The starting design is a 64-residue minibinder that lays its second and third helices against a helical face of its target, a GCN5-related N-acetyltransferase from Roseobacteraceae, and reaches toward the target's strands with its tail.

Target sequence: MSLVAHETDRLSLQTWELQDFDAFAPIARDPDVMRFIADGRPWPDSRIGWFMGLQRAHHHSLGYCCWKLMEKGSDDLIGFCGIAPVLSMGETEIGWWLRPSHWHRGLAFEAASCVERAAFDVHGVSRLVARAYEANLPSVRLIRKLGMTFARSLDPTPVGSVLLFEKNAPPVDA

Starting binder: MKFKIDFDNFADYIEIINSPAYKKYKKMFKKALKNMLKEGLITEEYKKEQLKQFKEYALFTFFR

Structure prediction before any mutation:
């Protein structure tokens, strides 16, 4: 049973259920979505199922995950937004995917703004990182719009150059 | 970090899976599955499949 963790004007951010596979799988199989994800390749079913199970385990153990994005009104699953630990860096990373029909409508920024606030205010996270391929200009622009600052370039992949951004929680005023 | 589990450099993979951070993460994941099973949130078959896939995918990045 999905739990609503966070809400925005247009989105409900929820925990995952097994039946979400059929709605999510087309997004993870879409080459246009996946071209700037990791090795740039669409995911097989086993990796899709793994990702969903991981989010359920993260929620259960950490109290946060990459939440599925449900569009209000239609109840369509349109992607995800959330946070996850990055083992190699000892950091917490913010990230998102949206299906192509929902790009360029401000939805990714709406979700990411909500998740960032929740990370700092609710989930005990003092610092966030974000990674994006340099060529993924929409993602880089959105990361900068969130107020994240460039930290360094990471080792490139066959897809291209990778940029690392960071943001600390705002100071708490008295 | 956007590292892939299908590393060109097998030595990097071996170093990561032997690290204290990876071992701690694996323990957390196993404990989560054990508790979710006890709470009736997953089946034994689901838990076994998730543990099988951990070795394959735990180091894959899914962020952009």
């Amino acid at each position: 049973m999905s739990l609503v963790a966070h809400e925005t004007d247009r989105l409900s951010l929820q925990t995952w259920e097994l039946q979400d596979f059929d709605a999510f799988a087309p997004i993870a199989r879409d080459p246009d979505v996946m071209r700037f994800i990791a090795d740039g390749r669409p995911w097989p079913d086993s990796r899709i199922g793994w990702f969903m199970g991981l989010q359920r385990a993260h929620h259960h153990s950490l109290g946060y995950c990459c939440w599925k994005l449900m569009e209000k009104g239609s109840d369509d699953l349109i992607g995800f937004c959330g946070i996850a630990p990055v083992l190699s860096m000892g950091e917490t990373e913010i990230g998102w995917w949206l299906r192509p029909s929902h790009w360029h409508r401000g939805l990714a920024f709406e979700a990411a703004s909500c998740v960032e606030r929740a990370a700092f205010d609710v989930h005990g996270v003092s610092r966030l990182v974000a990674r994006a391929y340099e060529a993924n200009l929409p993602s880089v622009r959105l990361i900068r719009k969130l107020g994240m600052t460039f930290a360094r370039s990471l080792d490139p992949t066959p897809v291209g150059s990778v940029l690392l951004f960071e943001k600390n929680a705002p100071p708490v005023d008295a | 970090m956007k590292f892939k589990i299908d590393f060109d450099n097998f030595a990097d993979y071996i170093e990561i899976i032997n690290s204290p951070a990876y071992k701690k993460y694996k323990k957390m994941f196993k404990k989560a599955l054990k508790n979710m099973l006890k709470e009736g949130l997953i089946t034994e078959e689901y838990k076994k499949e998730q543990l099988k896939q951990f070795k394959e995918y735990a180091l894959f990045t899914f962020f952009r």

On the binder's second helix, Tyr25 and Glu39 form hydrogen bonds with the target's His58 and His60, respectively. On the third, Gln50, Gln53 and Tyr57 gather around the target's Trp50. In the tail, Phe62 and Phe63 settle into a largely hydrophobic patch that includes the target's Trp43, Phe51, Cys66 and Phe80.

All structures here are computed, and so is every verdict on whether binding rises, falls or holds; none is measured. Each mutant makes replacements in the working design, the best binder so far, and is compared with it.

What happens with tryptophan in place of Phe60, in the binder's tail?

Prediction: Computed binding stays about level, and the working design is unchanged. Phenylalanine rests against the target's Arg47, whereas the larger tryptophan only grazes it. The pose shifts: the binder's Thr61 loses its hydrogen bond to target Arg131, and its Phe62 trades contact with target Trp43 and Phe51 for Leu87.

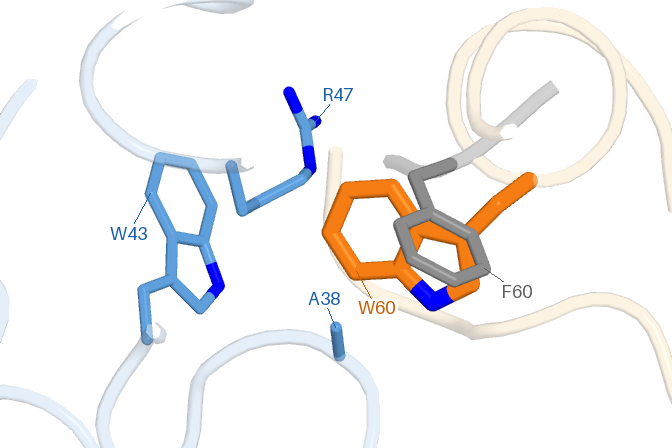
Tryptophan (orange) in place of Phe60 (gray), with target Ala38, Trp43 and Arg47 in blue. Here and below, any dashes link polar atoms that lie close in one sampled model; some don't hold up in repeat predictions, and the text doesn't count them.

How does leucine fare in place of Phe60?

Prediction: This mutant is more likely to bind, by the model, and becomes the working design. Leucine lies against the target's Arg47 just as phenylalanine did, so the contacts do not explain the gain. An aromatic ring seems unnecessary here, and a smaller aliphatic side chain may fit more easily beside the arginine.

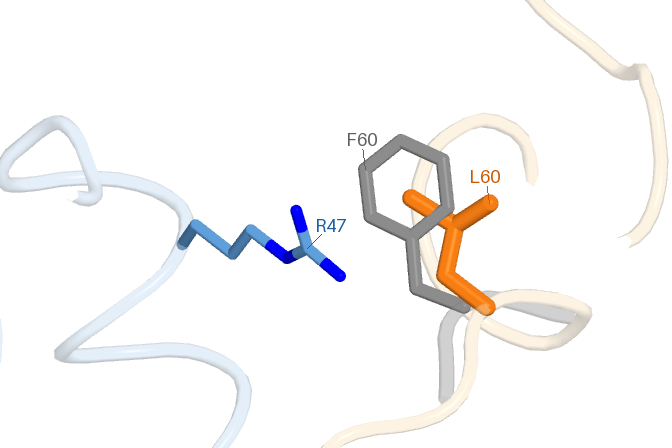
Leucine in place of Phe60, beside target Arg47.

What does phenylalanine do in place of Tyr46, on the third helix?

Prediction: The model sees little difference in binding, so Tyr46 stays. Without its hydroxyl, the ring still meets the target's Leu18 and now also touches Gly53. New contacts appear elsewhere, including one between the binder's Phe7 and target Ser88, but bring no clear benefit. The hydroxyl appears dispensable.

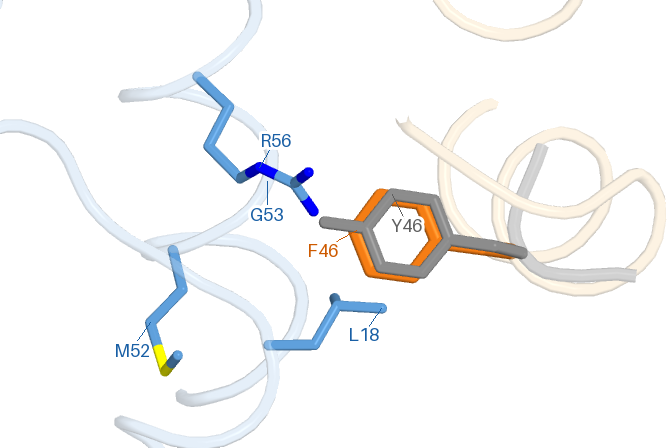
Phenylalanine in place of Tyr46, near target Leu18, Met52, Gly53 and Arg56.

On the same helix, what follows from serine in place of Tyr57?

Prediction: Computed binding goes down sharply. Tyrosine forms a hydrogen bond with the target's Ser46 and lays its ring against Arg47 and Trp50; with serine, the model cannot place the binder reliably. Serine keeps a hydroxyl, but probably lacks both the reach for that bond and the surface to stand in for the ring.

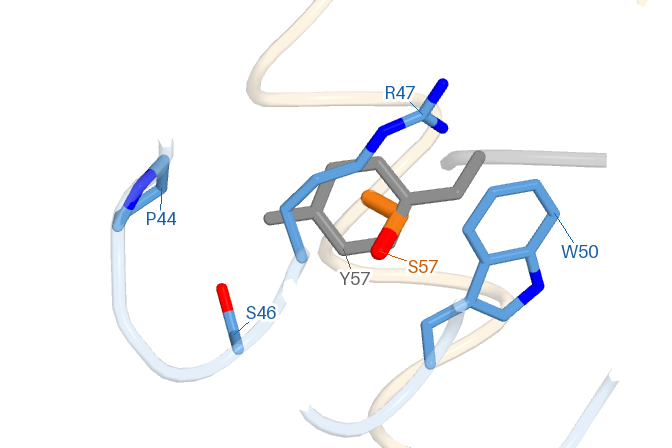
Serine in place of Tyr57, with target Ser46, Arg47 and Trp50.

What about phenylalanine in place of Tyr25, on the second helix?

Prediction: By the model, the mutant is far less likely to bind. Tyr25 leans on the target's Leu87 and hydrogen-bonds to His58. Phenylalanine lacks only the hydroxyl, yet no dependable pose emerges, which suggests that this bond is an important anchor. The same chemical change was harmless at binder position 46, where the hydroxyl had no bond to the target.

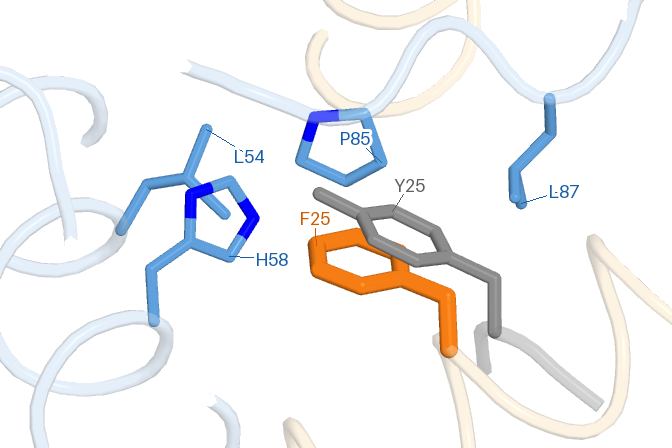
Phenylalanine in place of Tyr25, with target His58, Pro85 and Leu87.

How does the binder respond to asparagine in place of Asp8, valine in place of Tyr25 and isoleucine in place of Gln53?

Prediction: Computed binding falls steeply, and the binder's position becomes uncertain. In the working design, Asp8 on the first helix forms a salt bridge with target Arg131 and a hydrogen bond with Ser88, Tyr25 bonds to target His58, and Gln53 lies against target Trp50. The mutant gives up a charge and a ring while adding beta-branched residues, which helices tend to disfavor. No single replacement can be blamed.

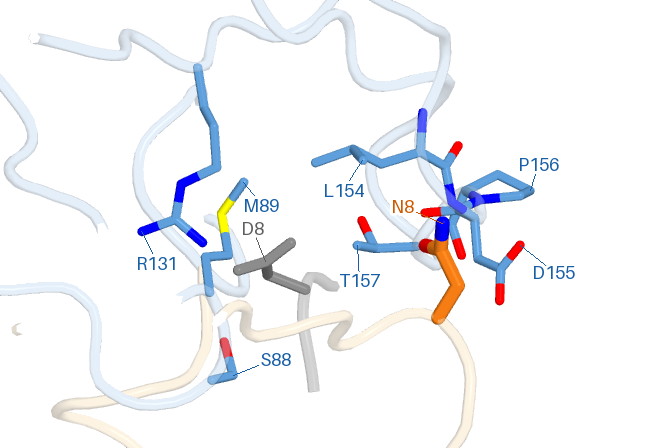
Asparagine in place of Asp8, laid onto the earlier pose near target Ser88, Met89 and Arg131.

What is the effect of phenylalanine in place of Met36, on the second helix?

Prediction: The model rates binding much less likely. Methionine fits against the target's Arg56 and His60, and the mutant has no trustworthy pose to compare with that. Both side chains are hydrophobic, but a rigid ring may be unable to follow a surface that flexible methionine can.

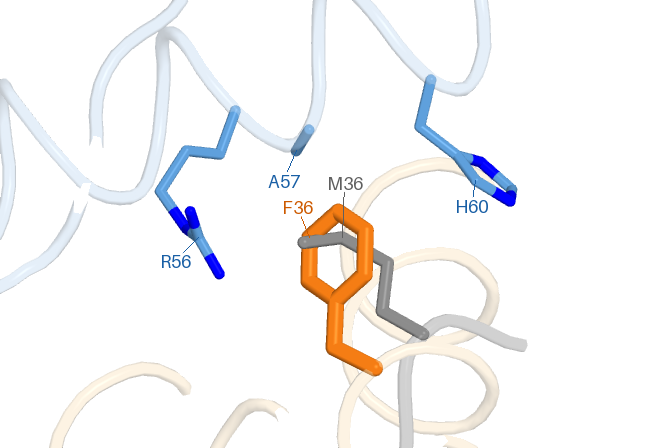
Phenylalanine in place of Met36, beside target Arg56, Ala57 and His60.

What comes of leucine in place of Glu39, leucine in place of Gln53 and isoleucine in place of Tyr57?

Prediction: There is a large drop in computed binding, with no settled pose. The new side chains cannot make the hydrogen bonds from Glu39 to target His60 or from Tyr57 to target Ser46, and two neighbors of target Trp50 change shape. The individual effects cannot be separated, but aliphatic surface seems a poor substitute for this set of contacts.

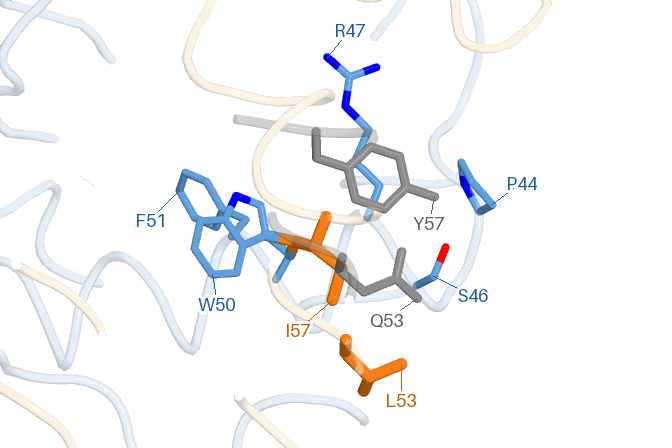
Isoleucine in place of Tyr57 and leucine in place of Gln53, with target Ser46, Arg47 and Trp50.

How does aspartate do in place of Tyr57?

Prediction: This mutant is much less likely to bind, by the model, which finds no convincing placement for it. A carboxylate could in principle pair with the target's Arg47, but aspartate is short and has no ring to lay on Trp50. Together with the serine result, this suggests that the site needs tyrosine's size as well as any polarity it offers.

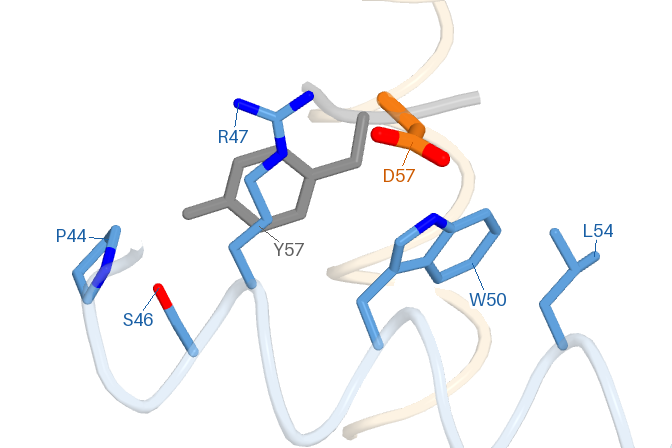
Aspartate in place of Tyr57, laid onto the earlier pose near target Ser46, Arg47 and Trp50.

What happens with tyrosine in place of Phe54, on the third helix?

Prediction: Computed binding goes down a long way. Both rings sit against the target's Trp50, so the contacts leave the loss unexplained. One possibility is that the added hydroxyl lands in tight or nonpolar surroundings, where it is costly to bury.

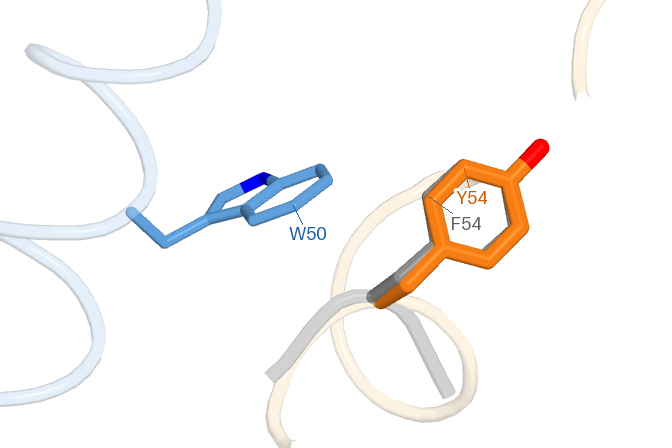
Tyrosine in place of Phe54, next to target Trp50.

What results from serine in place of Met1, aspartate in place of Tyr25 and leucine in place of Phe63?

Prediction: Binding becomes far less likely in the model, and no reliable complex emerges. Met1 has no lasting contact with the target, while Phe63 sits among target strand residues including Cys66, Phe80 and Ile94. Losing Tyr25 and its bond to target His58 is a plausible cause, given the earlier result with phenylalanine there, but this mutant does not isolate it.

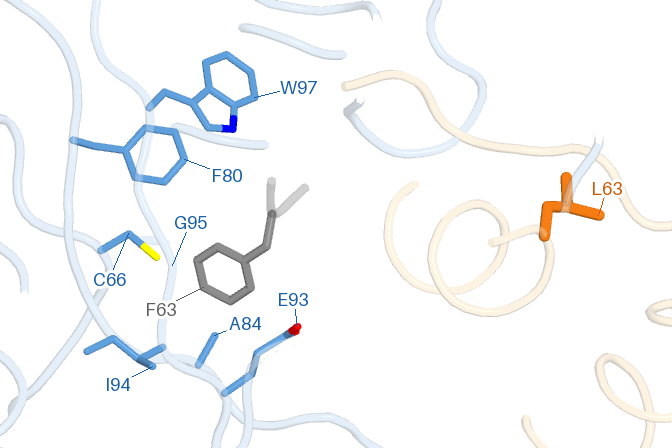
Leucine in place of Phe63, laid onto the earlier pose among target Cys66, Phe80, Ala84 and Ile94.

What does aspartate do in place of Ala32, on the second helix?

Prediction: It sends computed binding sharply down. Alanine's methyl group meets the target's Ala57 at close range, and with aspartate the model loses any firm pose. A larger, charged group probably fits poorly in this small nonpolar contact, and aspartate also supports a helix less well.

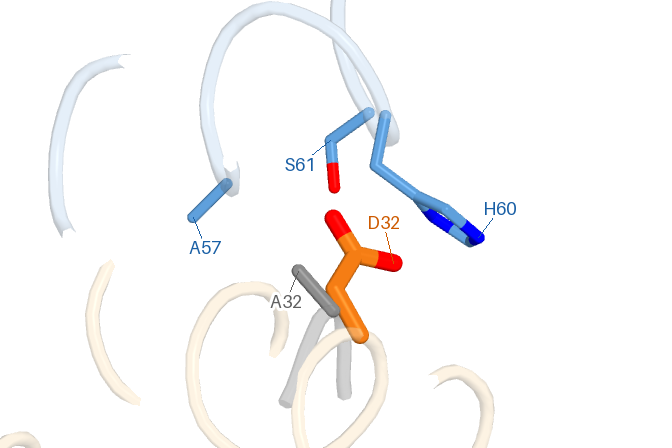
Aspartate in place of Ala32, laid onto the earlier pose near target Ala57, His60 and Ser61.

And the opposite charge, with lysine in place of Ala32?

Prediction: The mutant is again far less likely to bind, by the model. No clear arrangement takes over from the contact with target Ala57. Since both charges fail, and lysine is comfortable in helices, the likelier problem is a lack of room or the cost of burying any charge.

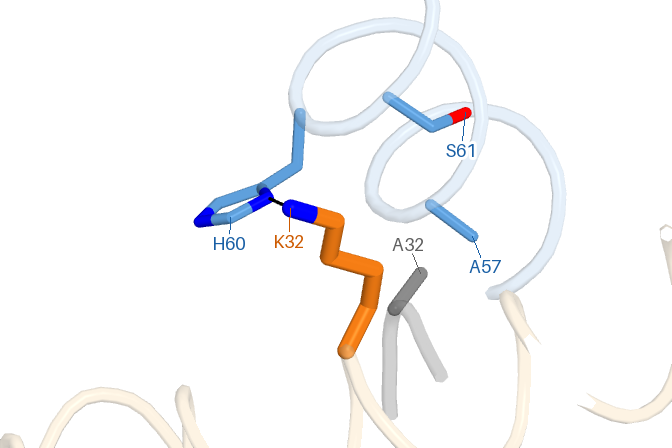
Lysine in place of Ala32, with target Ala57, His60 and Ser61.

In the tail, what follows from aspartate in place of Thr61?

Prediction: Computed binding goes up, and Asp61 joins Leu60 in the working design. Threonine's hydrogen bond to target Arg131 gives way to a salt bridge, while the backbone bond to target Arg47 remains. Contact with target Ala38 is lost, but pairing with the positive arginine probably more than repays it.

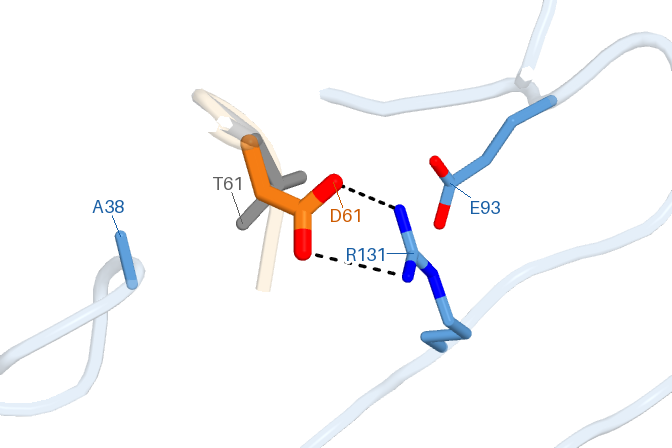
Aspartate in place of Thr61, with target Ala38, Glu93 and Arg131.

How does glutamine fare in place of Arg64, at the tip of the tail?

Prediction: The mutant is about as likely to bind, by the model, so Arg64 stays. Arginine touches the target's Arg131, Tyr133 and Val162, at the price of bringing two positive charges together. Glutamine avoids that repulsion but leaves those partners for target Trp96, and the gain and loss may cancel.

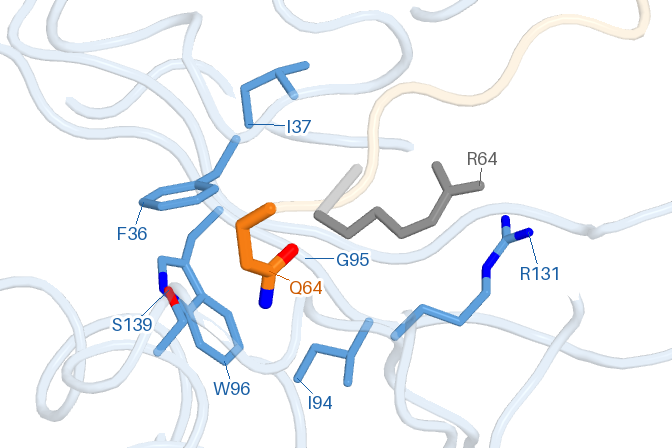
Glutamine in place of Arg64, with target residues including Trp96 and Arg131.

What about proline in place of Phe62?

Prediction: Computed binding drops heavily. Phenylalanine nestles among the target's Trp43, Phe51, Leu54, Cys66 and Ala84, and its backbone bonds to Trp97. Proline, which is smaller and has no backbone NH, keeps only the Ala84 contact. The binder's Gln50 also loses its bond to target Gly49, and new hydrogen bonds from the binder's Arg64 apparently cannot make up for the vacated pocket.

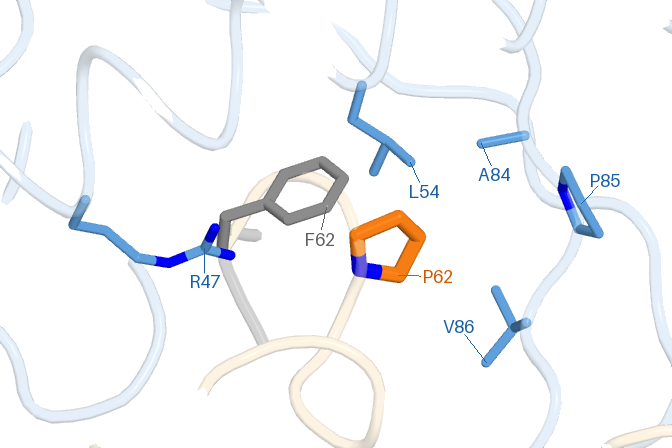
Proline in place of Phe62, with the old binder laid onto the new pose near target Leu54, Ala84 and Pro85.

What comes of glutamate in place of Ile5, glutamine in place of Tyr46 and leucine in place of Phe63?

Prediction: The model finds this mutant more likely to bind, and all three replacements enter the working design. Position 5 has no stable target contact before or after, and Gln46 only brushes target Leu18, where tyrosine rested. Leu63 keeps the target's Cys66, Phe80, Glu93 and Gly95 but lets go of Ala84 and Ile94. Elsewhere, the binder's Met28 reaches target Leu62, and its Arg64 gains a hydrogen bond to target Tyr133. No one replacement can take the credit. Leucine is at least tolerated at position 63, which strengthens the suspicion that losing Tyr25 harmed the earlier mutant containing Leu63.

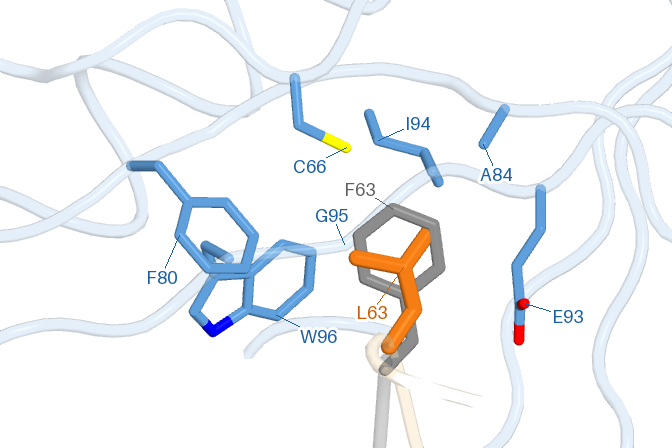
Leucine in place of Phe63, among target Cys66, Phe80, Glu93 and Gly95.

How does the binder respond to threonine in place of Asn35, glutamate in place of Leu41 and proline in place of Phe62?

Prediction: Computed binding goes down by a wide margin, and the mutant is set aside. Thr35 loses asparagine's faint contact with target His60. Glu41 keeps the backbone bond to target Arg56 and adds a salt bridge to it and a hydrogen bond to His60, while the binder's Glu39 parts from that histidine. Pro62 again touches only target Ala84 and is the likeliest cause, since it was so damaging alone.

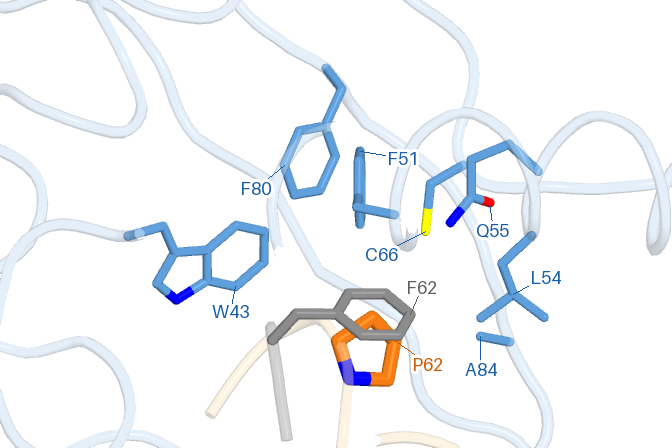
Proline in place of Phe62, with target Trp43, Phe51, Leu54, Cys66 and Ala84.

The best design overall carries Glu5, Gln46, Leu60, Asp61 and Leu63. By the model, it is far more likely to bind than the starting design, and its interface is predicted with confidence.

Final binder: MKFKEDFDNFADYIEIINSPAYKKYKKMFKKALKNMLKEGLITEEQKKEQLKQFKEYALLDFLR

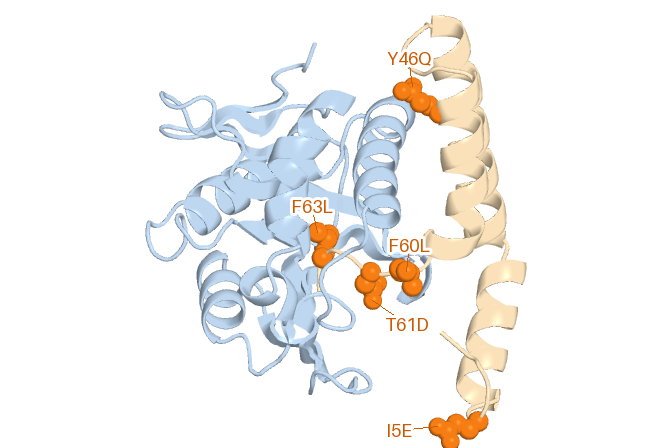
The whole final complex, with the target pale blue, the binder pale orange and the side chains that differ from the start as orange spheres.

The predictions favor a binder whose tail fills the target's hydrophobic patch, with phenylalanine at position 62 and leucine or phenylalanine at 63. Just before these, they prefer leucine at 60 beside target Arg47 and aspartate at 61 to pair with target Arg131. On the helices, they favor tyrosines at 25 and 57, which combine ring packing with hydrogen bonds to target His58 and Ser46. They also favor a small alanine at 32 opposite target Ala57, a flexible methionine at 36 along target Arg56 and His60, and phenylalanine at 54 against target Trp50.

Binder positions 46 and 64 appear more forgiving. The changes to avoid, by these predictions, are removing the hydroxyl at 25, shortening the side chain at 57, and introducing a charged residue at 32, a bulky ring at 36, a hydroxyl at 54 or proline at 62.